The binder covers a surface of a MOSC domain-containing protein from Pseudomonadota that is built mostly from loops, where lysines and arginines lie beside exposed prolines and open backbone groups. Nothing here rests on a binding measurement; structures and outcomes alike are computed.

The target sequence is: MSNYIGQVIGIARRKTKRARMETLTQGTISNDHGLEGDFRGKPGPRQFSILTEEGWKEACKELSQELDWTIRRANLFIKGLDLKKTVGKQLSIGTVTFEITDELDPCSRMEEQVTGLKKALTDNWRGGILCRVISGGTINIDDRITLEETPIS

The starting design, a helical minibinder of 90 residues, is: MDKEILKMILELNDKEIIIAILDAHDYFSNKQIEEMKEKFLAEPGPQSFFKIIKEAFEELGKKHGLTEKDISDHMYDYVKDEHERIIANR

Predicted starting complex, target first:
């Protein structure tokens, strides 16, 4: 597994704050709207969210449960990258680039859905990361995602 | 736009405002939400809530280089969504 190259394994959005996540095989990304059709797509540091399969599986292992990743309500599910302590670095999927803005801390709704999930997601950035969109384009399931080895500034 | 936002806030009681603060995770971190809750509990009321969230969204915009339009849109969206949900659940 490369430290800098991963794979897109899920794409999801929600039309409203509390809507069920809708999974997609392809997504359109823009600076102005984030993931097209997504509730949280307006410009800002919380425009787009990414969850790693590795972090999600560790949380599920701690709970001794197999949970659908969309319970996290993230936009992108990826494998093969370690995103701990990556604030300020860029991620790329073809023409699409993101700047990582923060760790995505788990909220009380995670606990409402599954007892213990909030705590299980808190450690080691298991809850994922937040991004802003730098440049847009189309992303697809199985696309390569790359983590910048040095920051662009 | 501030008049529209304040009008919606004035329809909420203090308990409902606390619910709205605790539901702000699309905009703010857990730490920021706790800070806003503490400020509100120290000085309750809809005018205080308006000041608290206006300051929070303005700080967010300054930190991240957002335009005044982006800040205003986020604040309006947050308040509108919370107001509609709270009223519907009465």
């Amino acid at each position: 597994m490369s430290n800098y190259i991963g794979q897109v394994i899920g794409i999801a959005r929600r039309k409203t704050k509390r809507a069920r996540m809708e999974t997609l095989t392809q997504g359109t990304i823009s600076n102005d709207h984030g993931l097209e059709g997504d509730f949280r797509g307006k410009p800002g540091p919380r425009q787009f969210s990414i969850l790693t399969e590795e972090g999600w599986k560790e949380a599920c292992k701690e709970l001794s449960q197999e949970l659908d990743w969309t319970i996290r309500r993230a936009n992108l599910f990826i494998k093969g990258l370690d995103l701990k302590k990556t604030v300020g670095k860029q991620l790329s999927i073809g023409t699409v680039t993101f700047e990582i803005t923060d760790e995505l801390d788990p909220c009380s709704r995670m606990e409402e859905q599954v007892t213990g999930l909030k705590k299980a997601l808190t450690d080691n950035w298991r809850g994922g990361i937040l991004c802003r969109v730098i440049s847009g384009g189309t992303i697809n399931i199985d696309d390569r995602i790359t983590l910048e080895e040095t920051p662009i500034s | 736009m501030d008049k529209e936002i304040l009008k919606m806030i004035l329809e909420l009681n203090d308990k409902e405002i606390i619910i709205a603060i605790l539901d702000a995770h699309d905009y703010f971190s857990n730490k920021q939400i706790e800070e806003m809750k503490e400020k509100f509990l120290a000085e309750p009321g809809p005018q205080s809530f308006f000041k608290i969230i206006k300051e929070a969204f303005e700080e967010l915009g300054k930190k991240h280089g957002l335009t005044e339009k982006d800040i205003s849109d986020h604040m309006y969206d947050y308040v509108k969504d919370e107001h509609e949900r709270i009223i519907a659940n009465r």

In the starting model, the binder's D23, D26, D77 and E82 form salt bridges with the target's basic side chains. Its H25 and N30 hydrogen-bond to the target backbone, while its L60, H64 and L66 rest on target G44 and P45. Each candidate makes one edit to the running best and is compared with it.

The first candidate, N30H in helix 3, gives a large predicted loss. The asparagine packs against target D105 and hydrogen-bonds to both that residue and the backbone of target P106. With histidine the binder cannot be placed reliably, so there are no new contacts to read, though the ring may simply be too bulky here.

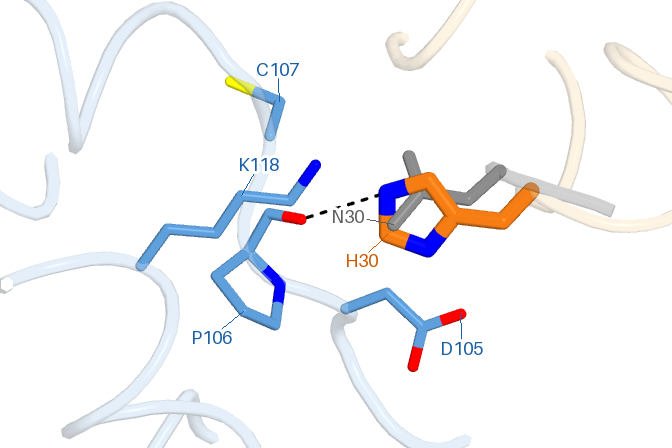
N30H is shown with the old side chain in gray, the new one in orange, and target D105, P106, C107 and K118 in blue. In every panel, a dashed line is a polar contact in that particular model; the text follows the consensus of the predictions, so the two can differ.

H74Q, in helix 5, brings a predicted gain and becomes the running best. Like histidine, glutamine lies against target K42 and hydrogen-bonds to the backbone of target P43. Elsewhere, binder L66 picks up P43, while binder D23 and E82 lose salt bridges to target K17. The contacts do not explain the gain, though a flexible amide may make the same bond more comfortably.

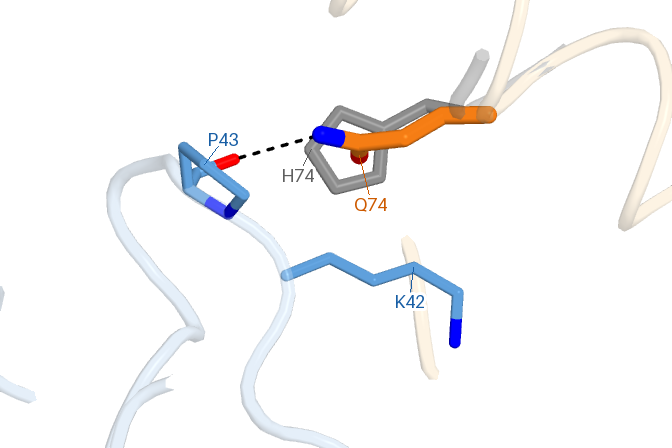
H74Q is shown beside target K42 and P43.

With H25Y, in a binder loop, the prediction is essentially unchanged, and histidine stays. Both residues make a backbone hydrogen bond with target R46 and lean on target C107. Tyrosine also reaches target R109, and binder N30 adds a hydrogen bond to target D105, without evident benefit.

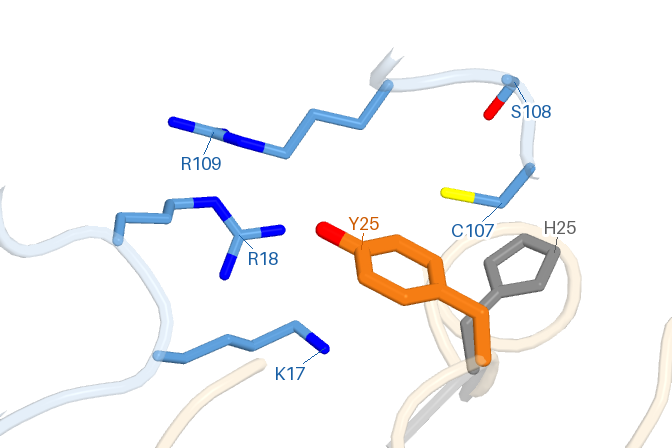
H25Y appears with target K17, R18, C107, S108 and R109.

D81E, in helix 5, comes out level in the prediction and is not kept. The longer acid trades a salt bridge with target R18 for one with target K42 and touches target F39, while binder E82 loses its own bridge to R18. This looks like an even exchange among neighbouring positive charges.

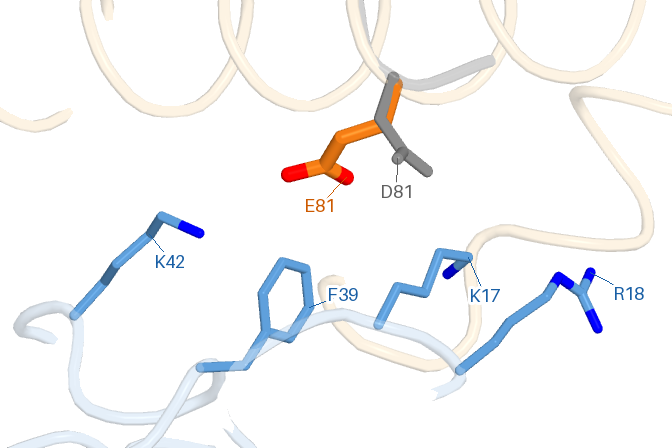
D81E is drawn among target K17, R18, F39 and K42.

N30R produces a large predicted loss. Arginine only grazes target D105, giving up the asparagine's hydrogen bonds to it and to the backbone of target P106. A positive charge near an aspartate sounds attractive, but together with the histidine result, this suggests a site that needs a short amide held close to the loop.

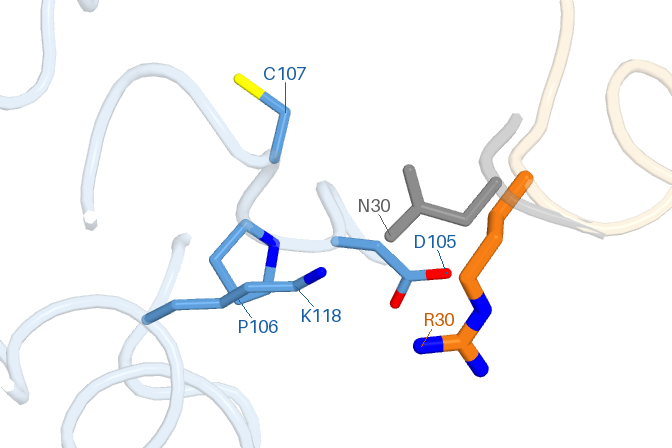
N30R is shown with target D105, P106, C107 and K118.

For H25Q, the result is a predicted loss. Glutamine keeps the backbone hydrogen bond with target R46 and the packing against target C107, although binder D70 slips off target P43. The local contacts leave this unexplained; since tyrosine is tolerated, a flat ring may sit better here than a flexible chain.

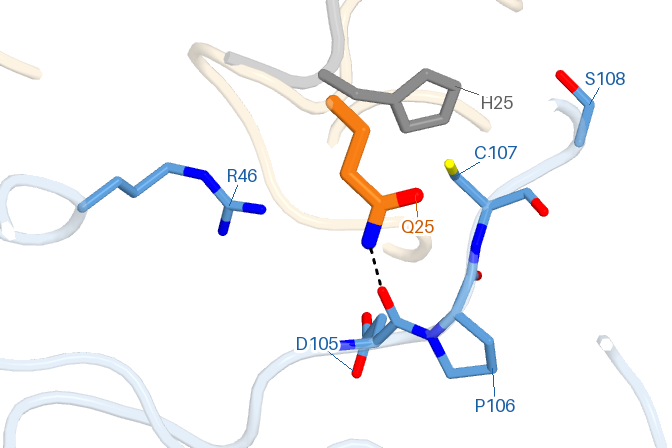
H25Q appears alongside target R46 and D105 through S108.

Q74N shortens the helix 5 amide by one carbon, at a predicted loss. The packing against target K42 and the bond to the target's P43 backbone give way to a hydrogen bond with target R40, which also gains contacts from binder D26 and Y27. Histidine and glutamine both span the distance to P43, so reach is probably what asparagine lacks.

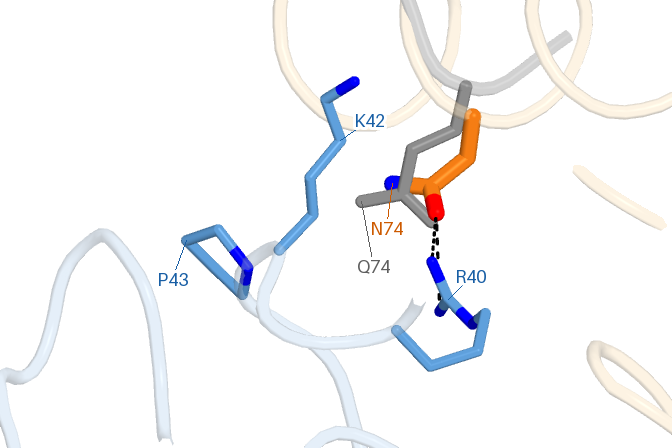
Q74N is drawn with target R40, K42 and P43.

D23G, in helix 2, leads to a predicted loss. The backbone hydrogen bond with target K17 survives, but the salt bridge to target R18 goes with the side chain, and binder D81 loses its bridge to R18 too. The carboxylate appears to matter against this basic loop, and glycine may also loosen the helix.

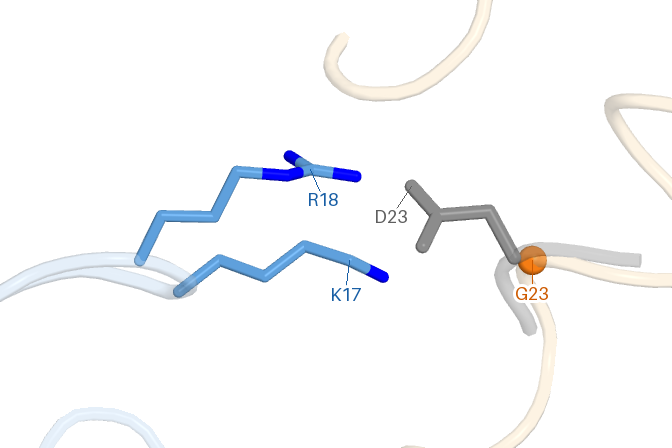
D23G is shown next to target K17 and R18.

H64W, in helix 4, yields a predicted gain and joins Q74 in the running best. Histidine touches only target P45, whereas tryptophan keeps that contact and extends to T101 and R132 on the target's strands. The broad indole likely helps by covering more surface, as it suits both a proline ring and the flat end of an arginine.

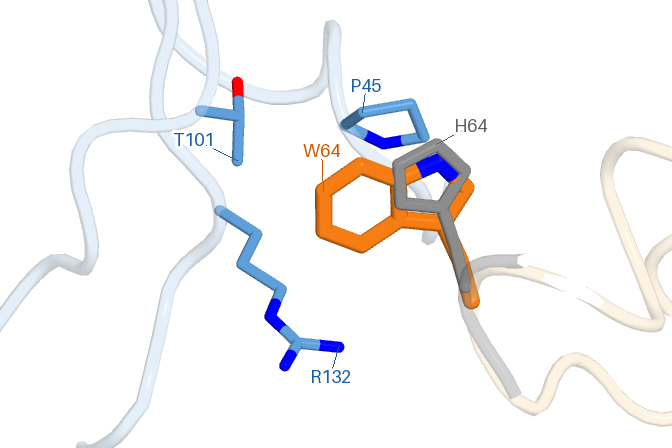
H64W appears with target P45, T101 and R132.

W64N registers as a predicted loss. Asparagine still meets target P45 and now hydrogen-bonds to target R132, but the packing against R132 and target T101 is gone. A surface hydrogen bond competes with water, which may be why it does not replace the ring.

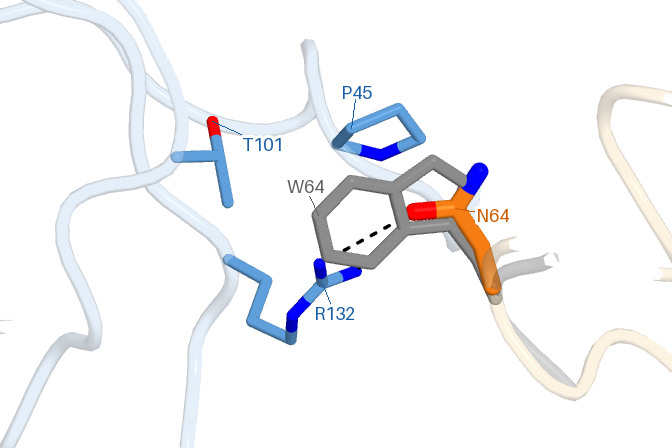
W64N is drawn against target P45, T101 and R132.

R85H, in helix 5, is a predicted gain and is carried forward. The binder's arginine lies against target R18, putting like charges together; histidine keeps the packing and adds a hydrogen bond. Binder D77 and E82 gain salt bridges to target K42 and K17 respectively, while binder D81 loses its bridge to R18. Relief of repulsion by a mostly neutral side chain is the simplest reading.

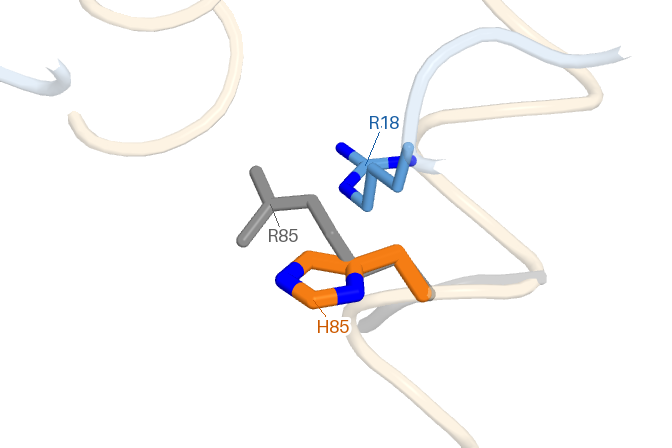
R85H is shown beside target R18.

From W64Q comes a large predicted loss. Glutamine touches target G44 and P45 and hydrogen-bonds to target R132, but gives up the indole's packing across target T101 and R132. Binder D77 also loses its salt bridge to target K42. As with asparagine, a polar bond seems a poor substitute for broad coverage.

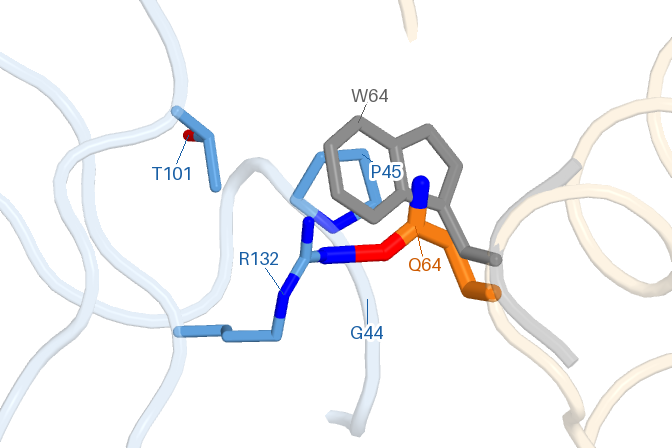
W64Q appears with target G44, P45, T101 and R132.

S29L, in a binder loop, results in a predicted loss. Serine only brushes target R46 and D105; leucine also comes near target D102, E103 and L130 without settling against any of them. Plausibly, it puts a hydrophobic group in mostly charged surroundings with no real packing in return.

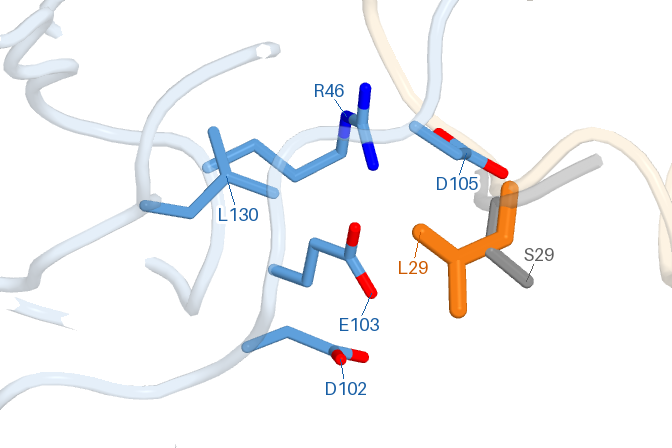
S29L is drawn among target R46, D102, E103, D105 and L130.

With L60H, in helix 4, the predicted loss is large. Either side chain contacts target P45, but binder L66 now comes away from target G44. That modest change hardly accounts for the size of the effect; the polar imidazole may disturb the nonpolar cluster that the binder presents to this loop.

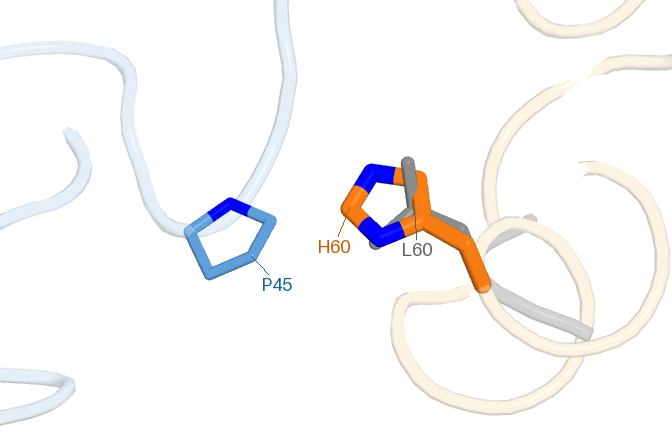
L60H is shown against target P45.

W64Y gives a predicted loss, so tryptophan stays. Tyrosine holds target P45 but reaches neither T101 nor R132 on the target's strands. Binder D26 and Y27 gain contacts with target R40, although D26 loses its salt bridge there. Across the residues tried at this position, the extent of the indole seems to count for more than aromatic character alone.

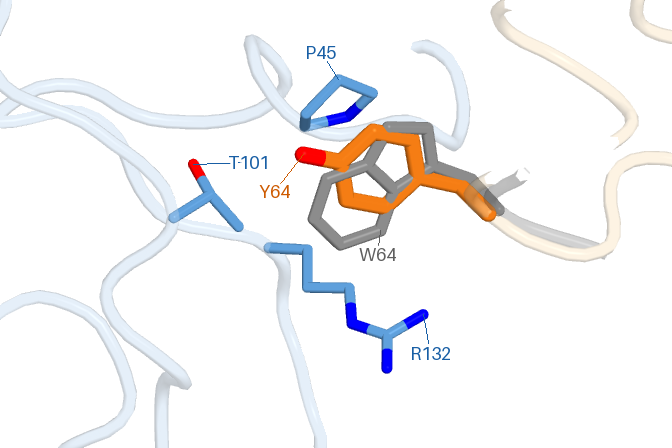
W64Y appears beside target P45, T101 and R132.

The best design overall carries H74Q, H64W and R85H, which together give a large predicted gain over the start and a confidently modelled interface.

Its sequence is: MDKEILKMILELNDKEIIIAILDAHDYFSNKQIEEMKEKFLAEPGPQSFFKIIKEAFEELGKKWGLTEKDISDQMYDYVKDEHEHIIANR

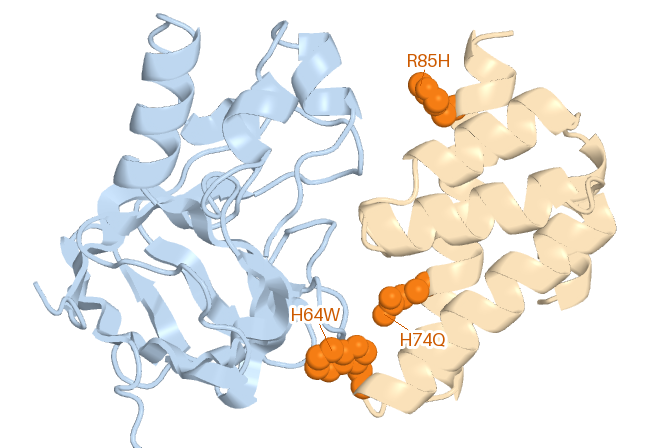
The whole final complex is shown with the target in pale blue, the binder in pale orange, and the side chains that differ from the start as orange spheres.

Against this target, the predictions favor a binder that covers target P45 with nonpolar side chains: leucine at binder position 60, and tryptophan at 64 to reach on to target T101 and R132. They favor amides of well-matched length, with binder N30 against target D105 and P106, and binder Q74 reaching the backbone of target P43. At binder position 25, a ring, either histidine or tyrosine, fares better than glutamine.

The target's basic loops are best met by acids or neutral partners. That means aspartate at binder position 23 and histidine at 85, supported in the model by salt bridges from binder D26, D77 and E82, which are not varied here; either acid serves at binder position 81. The predictions argue against a positive charge beside target R18 and, on the binder, against bulky replacements at 29 or 30, glycine at 23, a shorter amide at 74, histidine at 60, and smaller rings or amides at 64.